# Nanobody mutations against an HPt domain-containing protein

The target is an HPt domain-containing protein from Chitinophaga.

Target sequence: MSDALYQPRFEFDTRLDSSLYLTYEQNECYALVVFENYVASIQLKLAELEDAVSDKDVSKIDLLAHAHISTYNYVGLSHIAEIMREIRHRVNTYDWDHVKHLTEQARVQTEDASPIISQELERLQLFIKNNQL

Starting nanobody, numbered sequentially along the chain: DVQLVESGGGLVQPGGSLRLSCAASGDTSSIDLMGWYRQAPGKQRELVATIFDGRTIYYADSVKGRFTISRDNAKNTVYLQMNSLRPEDTAVYYCNAIADDDDGNPKPYWGQGTLVTVSS

Predicted complex (target, then binder):
């Protein structure tokens, strides 16, 4: 009467830092949730940060960049999470040229990562379907 | 640090209902992801349901249509409404949350568990 325990394991894309979700049980199902949320929300979240930078709103930039660290780390874009940490450091010293540059860099790298994330989401969906997860 | 406390477990007959609660306390401002896992005796812990940023909801196929996850952000509490319970739902149910550490890295936090027994 035992159902088979989870047997197959999804091979996450090596361009992504999978260290966070590899520590979870049923990591493919967890990854699907966080990848779906990322795709659904990242453009709005990045636009909000860009608006705060344009307004030079120090406290809002700090709050949004902090929240973005998690957003990027959840999907394994740790290099972009590091840009968010640097934005927080620079805004605290009112280094607006660097804050603007880092924000533009984050946009470019987010767009560069978009096909990787979309492909990973589709691969996760198929894997889960094919393995009845 | 985040502390999670589950409640609402108990003994219920097949076909019955229970509502689990998980109250979060401590530094709750960084919590984006909360969910429920369960562990039956002799089995690995499995993901049951999760809620992310107040939106994306996941359900294991075995509970779809019967269980509903929800979150009250004002109370920092997540709920699991369990309807049409079956004996195979018997398990210790654990609340999980992901919160950022001081460096902005997401870390998991777990509650102590609450026992649900579905038996006649």
């Amino acid at each position: 009467m035992s159902d088979a325990l989870y047997q197959p394991r999804f091979e996450f894309d090596t361009r992504l830092d999978s260290s966070l979700y590899l520590t979870y049980e049923q990591n493919e199902c967890y990854a699907l949730v966080v990848f779906e949320n990322y795709v659904a929300s990242i453009q709005l979240k990045l636009a909000e940060l860009e608006d705060a930078v344009s307004d030079k709103d120090v406290s809002k930039i700090d709050l949004l960049a902090h929240a973005h660290i998690s957003t990027y780390n959840y999907v394994g874009l740790s290099h972009i999470a590091e840009i968010m940490r640097e934005i927080r450091h620079r805004v605290n010293t009112y280094d607006w040229d660097h804050v603007k540059h880092l924000t533009e860099q984050a946009r470019v790298q987010t767009e560069d990562a978009s096909p990787i994330i979309s492909q990973e989401l589709e691969r996760l969906q198929l894997f889960i379907k094919n393995n009845q997860l | 640090d985040v502390q999670l406390v589950e409640s609402g477990g108990g003994l219920v007959q097949p076909g019955g209902s229970l509502r689990l609660s998980c109250a979060a306390s401590g530094d709750t401002s960084s919590i984006d992801l909360m969910g429920w896992y369960r562990q039956a005796p002799g089995k690995q812990r499995e993901l049951v349901a999760t809620i992310f940023d107040g939106r994306t909801i996941y359900y294991a196929d075995s509970v779809k249509g019967r269980f509903t996850i929800s979150r009250d952000n004002a109370k920092n509490t997540v709920y699991l409404q369990m309807n049409s319970l079956r004996p195979e739902d018997t398990a210790v149910y654990y609340c999980n949350a992901i919160a950022d550490d001081d460096d902005g890295n997401p870390k998991p936090y777990w509650g102590q568990g609450t026992l649900v027994t579905v038996s006649s």

All structures and outcomes here were predicted by computation, and none was measured experimentally.

## CDR2 and its neighboring loops

Step 1 mutated the binder's CDR2, D to Y at position 53 and T to N at position 56. D53 had formed a salt bridge with target K45, and T56 had rested on target V33. The predicted effect was negative. Y53 hydrogen-bonded to K45 and N56 only grazed the target, so losing the charge pair or the packing may have been responsible.

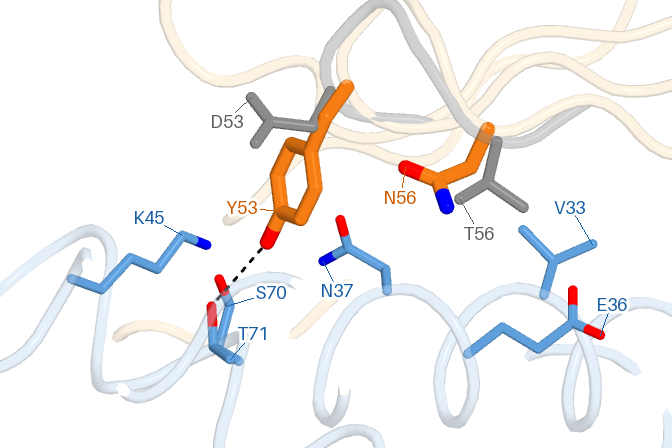
T56N and D53Y near target V33, N37 and K45, with old side chains gray, new ones orange and target residues blue. Here and below, any dashes link polar atoms that lie close in one sampled model; a bond that most other predictions lack is treated as absent in the text.

Step 2 combined T to A at position 50, F to L at 52, D to I at 53 and G to D at 104. On the target, T50 had touched V33, F52 had covered V33, V34, N37 and Y74, and D53 had paired with K45, while G104 made little contact. Computed binding went down. The pose shifted and L52 kept only N37. A new salt bridge from D104 to target R88 apparently could not offset the CDR2 losses.

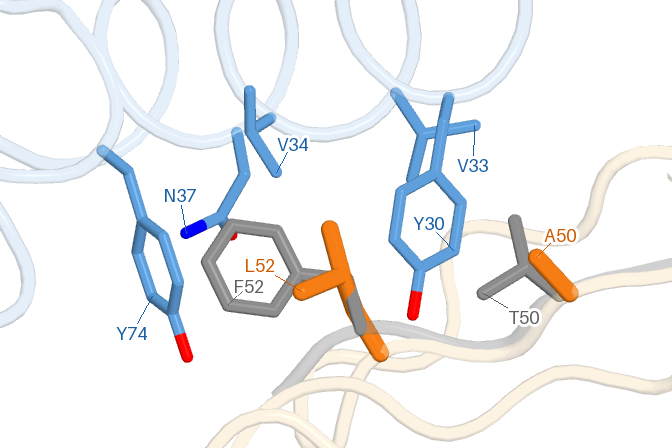
F52L and T50A with target Y30, V33, V34, N37 and Y74.

Step 3 changed D to S at positions 32 (CDR1) and 103 (CDR3). D32 had lain against target Y74, and D103's backbone had hydrogen-bonded to target R85. The calculation disfavored the pair. S32 hydrogen-bonded to Y74 and the R85 bond survived, although binder R45 stopped packing on target E25. These contacts offered no clear explanation.

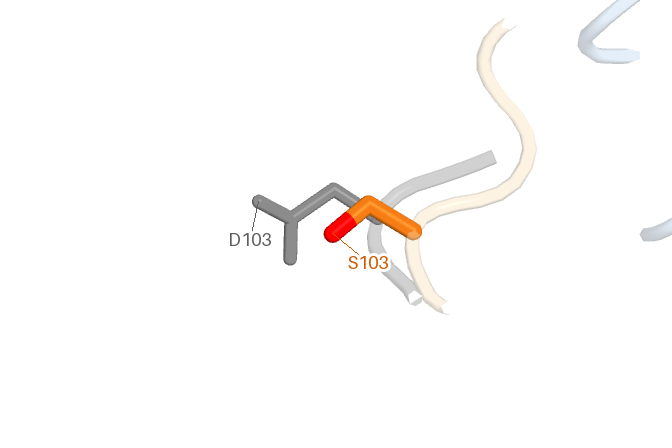
Close-up of the binder's D103S mutation.

Step 4 tried L to I at position 33, which had contacted target Y30, and F to I at position 52, over the target's V33 patch. Computed binding fell sharply, and no reliable pose emerged. Isoleucine is also hydrophobic, but its branching near the backbone may have fitted poorly at either site.

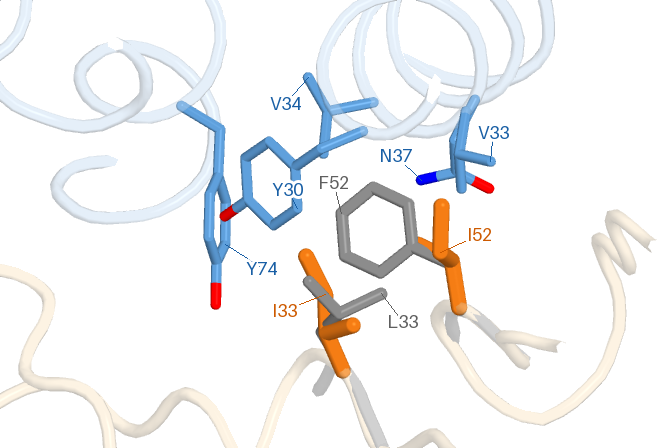
F52I and L33I laid onto the earlier pose, near target Y30, V33 and Y74.

## The surface around target Y30 and S70

Step 5 made four mutations: T to V at position 28, L to E at 33, T to L at 56 and D to P at 100. T28 had lacked a steady partner, L33 and T56 had touched target Y30 and V33 respectively, and D100 had hydrogen-bonded to target S70. The predicted effect was strongly positive, and this became the baseline.

E33 hydrogen-bonded to both target Y30 and Y74, L56 lay against E36 and N37, and P100 against H66 and S70. V28 still had no partner, and binder R45 lost its salt bridge to target E25. A carboxylate suits tyrosine hydroxyls, and proline can stiffen a loop, but no single mutation could be credited.

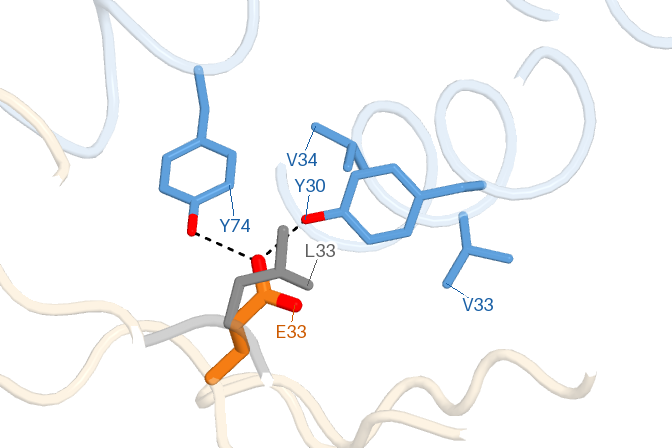
L33E with target Y30, V33, V34 and Y74.

Step 6 exchanged F to Y at position 52 and Y to F at position 58. Both binder rings had contacted target Y30 and V33, with F52 also reaching V34 and N37, and Y58 reaching C29. The calculation strongly disfavored the exchange and gave no dependable pose. Either the added or the removed hydroxyl could have mattered.

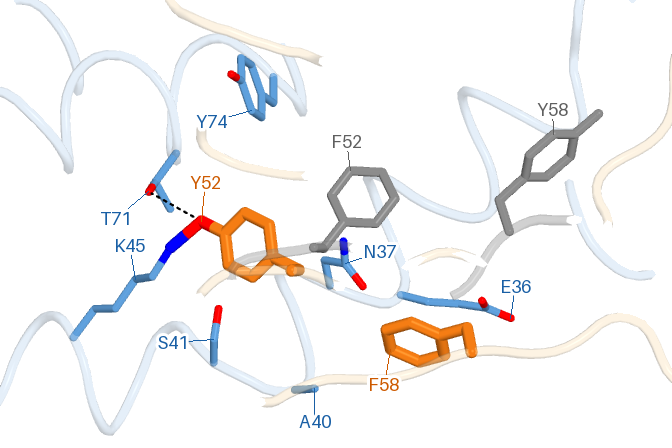
F52Y and Y58F with target residues including N37, K45 and Y74.

Step 7 introduced F to T at position 52, over the same patch, and P to T at position 100, which had rested on target H66 and S70. Computed binding dropped steeply. Both threonines made only glancing contact in a shifted pose, and binder D53 lost target N37 and K45. The two rings had probably helped seat their loops.

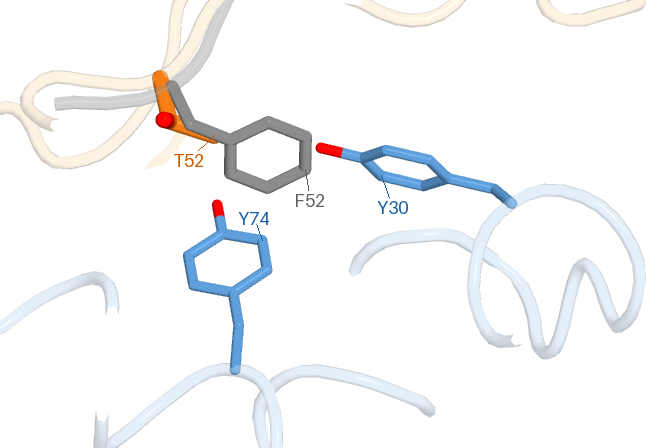
F52T near target Y30 and Y74, with the old binder laid onto the new pose.

Step 8 combined S to N at position 30, D to L at 32, L to F at 56 and D to A at 103. On the target, S30 had brushed L63 and A67, D32 had engaged S70 and Y74, L56 had touched E36 and N37, and D103's backbone had bonded to R85. The predicted effect was negative. N30 gained a hydrogen bond to H66, F56 reached A40 and A103 kept R85. However, L32 could not hydrogen-bond to S70, and binder D53 and G54 lost their bonds to N37, which may have outweighed the additions.

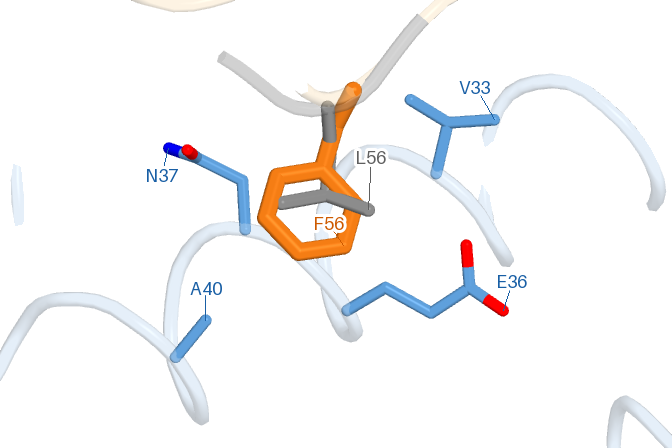
L56F with target V33, E36, N37 and A40.

Step 9 mutated T to D at position 50, which lay on target Y30, and P to L at position 106, which lay on target S70 and Y74. The pair was heavily disfavored by the calculation, with no trustworthy pose. A charge against the tyrosine ring or a loosened CDR3 were plausible causes.

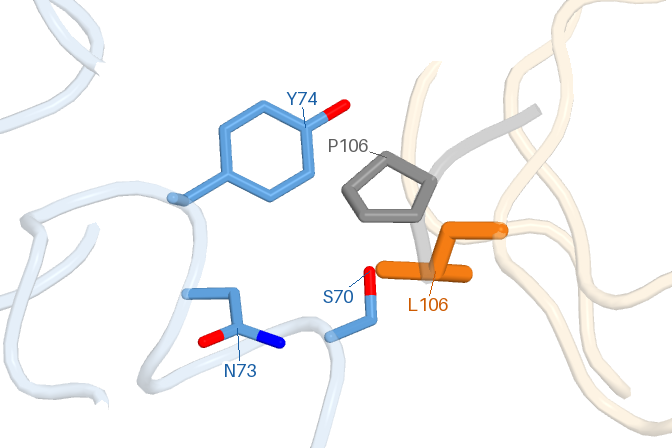
P106L laid onto the earlier pose, with target S70, N73 and Y74.

Step 10 paired Y to F at position 58, beside target C29, Y30 and V33, with D to L at position 102, which had skimmed target H66 and R88. Computed binding went far down, again without a reliable pose. The overlap with step 6 suggested that the Y58 hydroxyl mattered, though it was never tested alone.

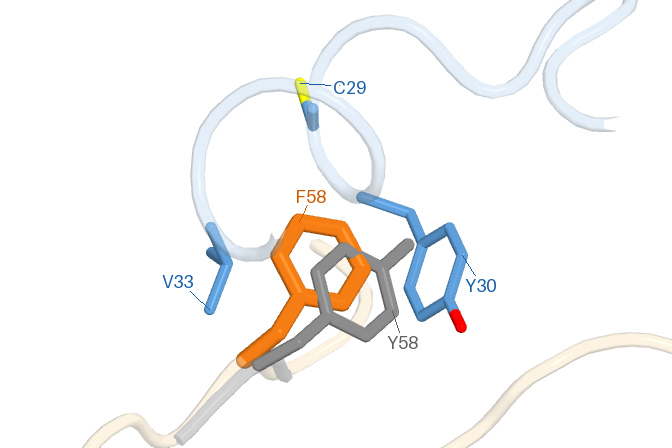
Y58F laid onto the earlier pose, with target C29, Y30 and V33.

Step 11 changed T to I at position 50, F to Y at 52, Y to R at 58 and G to P at 104. The first three had all touched target Y30, and G104 had shared a backbone hydrogen bond with target S70. The predicted effect was strongly negative. The binder docked elsewhere, with Y52 and R58 engaging target E48, while P104 had no steady contact. Altering so much of the Y30 contact likely undid the original fit.

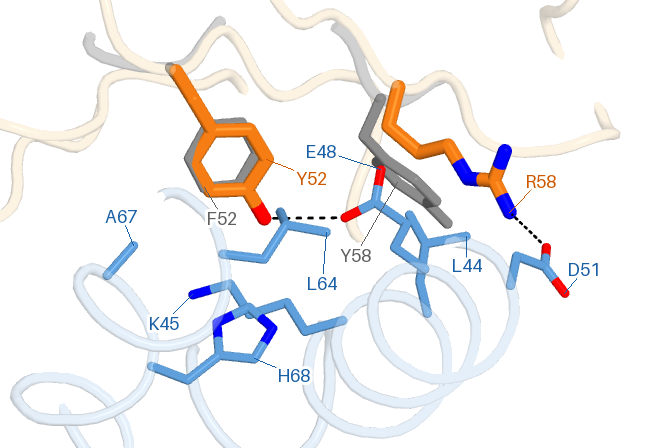
F52Y and Y58R near target L44, E48 and A67, with the old binder laid onto the new pose.

## Loop contacts at target N37, H66 and R85

Step 12 made G to T at position 54 and N to G at position 105. G54's backbone had hydrogen-bonded to target N37, and N105 had bonded to target R85. Computed binding went up, giving a new baseline. T54 hydrogen-bonded to N37 and packed against it and S41, while G105 gave up R85. Threonine's hydroxyl and methyl plausibly suited this polar helix surface, though the glycine may have contributed.

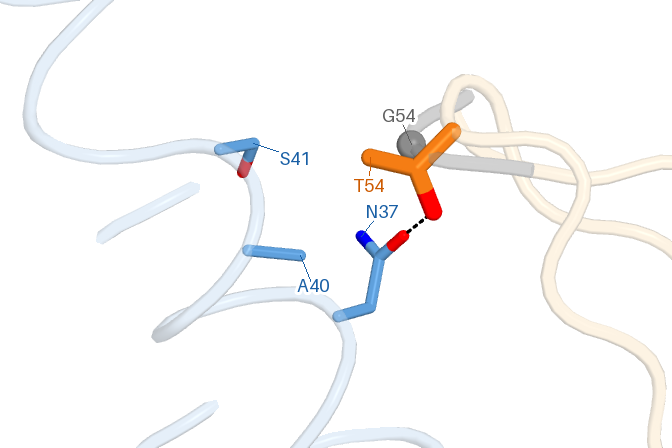
G54T with target N37, A40 and S41.

Step 13 tried F to Y at position 52, still over target Y30, V33, V34 and N37, with I to T at position 98, which only brushed target Y30 and Y74. The calculation strongly disfavored it and found no credible pose. Every variant with Y52 had fared very poorly, suggesting little room for a hydroxyl there, though other mutations always accompanied it.

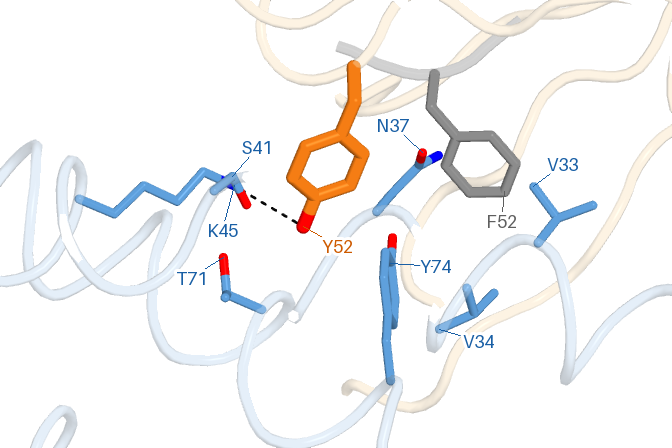
F52Y with target residues including V33, V34, N37 and Y74.

Step 14 changed R to G at position 55, which had no steady partner, and D to G at position 101, whose backbone had bonded to target H66. The predicted effect was positive, and both mutations joined the baseline. G55 remained unengaged and G101 kept its bond. Binder T54 added a backbone bond to target N37, I98 settled on Y74, and P100 moved from H66 to A67. The glycines may have let neighboring residues fit more closely.

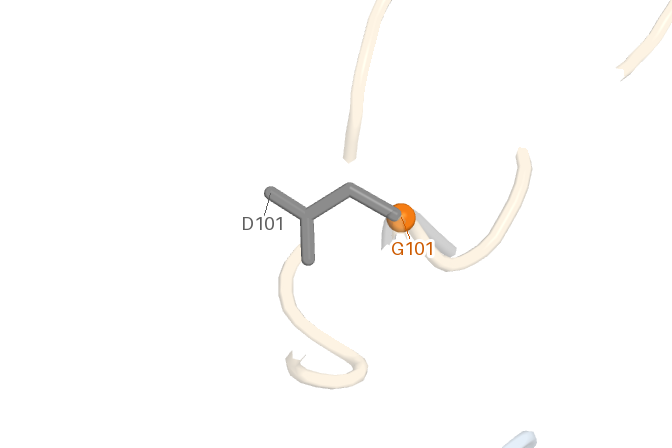
Close-up of the binder's D101G mutation.

Step 15 made D to N at position 32, which had engaged target S70 and Y74, and G to N at position 105, which had made little contact. Computed binding was essentially unchanged, so the baseline stood. N32 kept Y74 but lost the S70 bond, while N105 bonded to target N73 and R85. The two effects may have cancelled, or both may have been small.

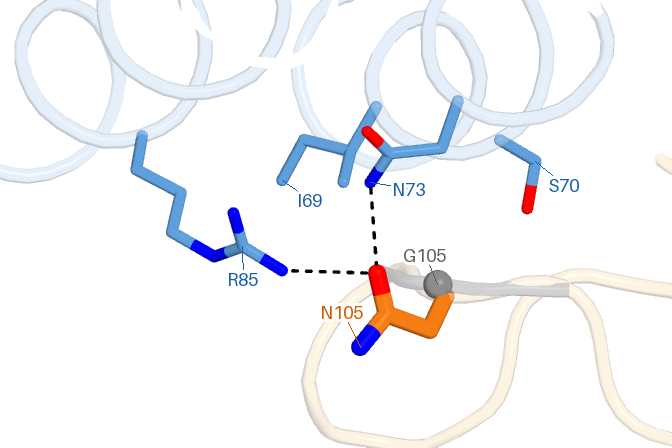
G105N with target I69, S70, N73 and R85.

Step 16 combined S to G at position 29, D to T at 32, D to L at 103 and G to A at 104. S29 had grazed target L63, D32 had held S70 and Y74, and the backbones of D103 and G104 had bonded to R85 and S70 respectively. Computed binding went down sharply. The pose shifted, G29 and T32 made only faint contact, L103 and A104 disengaged, and binder E33 lost target Y74. Disturbing both loops around S70 probably unseated them.

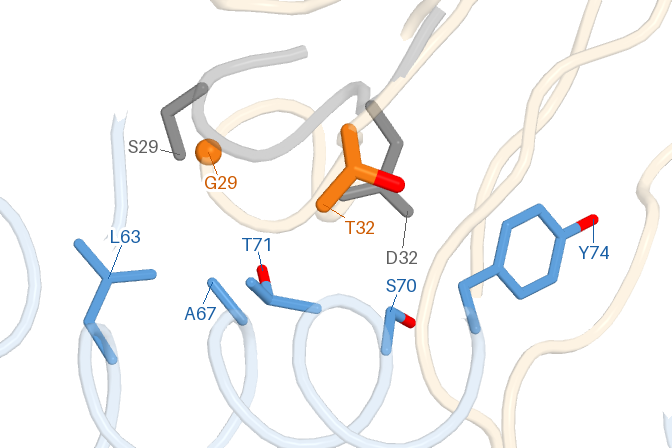
D32T and S29G with target L63, A67, S70, T71 and Y74.

## What the predictions favor on this target

The best design was the step 14 baseline, carrying the mutations from steps 5, 12 and 14. Its modelled interface was confident, and its computed binding was far above that of the start.

Its sequence: DVQLVESGGGLVQPGGSLRLSCAASGDVSSIDEMGWYRQAPGKQRELVATIFDTGLIYYADSVKGRFTISRDNAKNTVYLQMNSLRPEDTAVYYCNAIAPGDDGGPKPYWGQGTLVTVSS

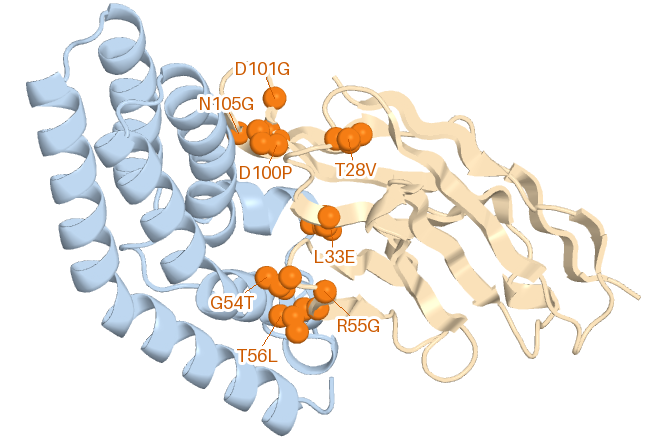
The final complex, with the target pale blue, the binder pale orange and side chains that differ from the start as orange spheres.

The predictions favored aromatic packing on target Y30, V33 and V34, supplied by binder F52 and Y58, with a small uncharged T50 alongside. Y58 also hydrogen-bonded to target N27. Around that patch, they favored polar partners: binder E33 for the two target tyrosines, D32 for S70, D53 for K45 and N37, and T54 for N37, with L56 packing nearby. In CDR3, the preferred design placed I98, P100 and P106 against the target helix spanning A67 to Y74, while the backbones of G101, D103 and G104 bonded to target H66, R85 and S70.

Mutations always came in groups, so preferences at single positions remained inferences. The calculation argued against replacing binder F52 or Y58, even with close relatives, and every variant that altered T50, D53, D103, G104 or either interface proline was disfavored. Extra salt bridges did not rescue variants that gave up the aromatic fit.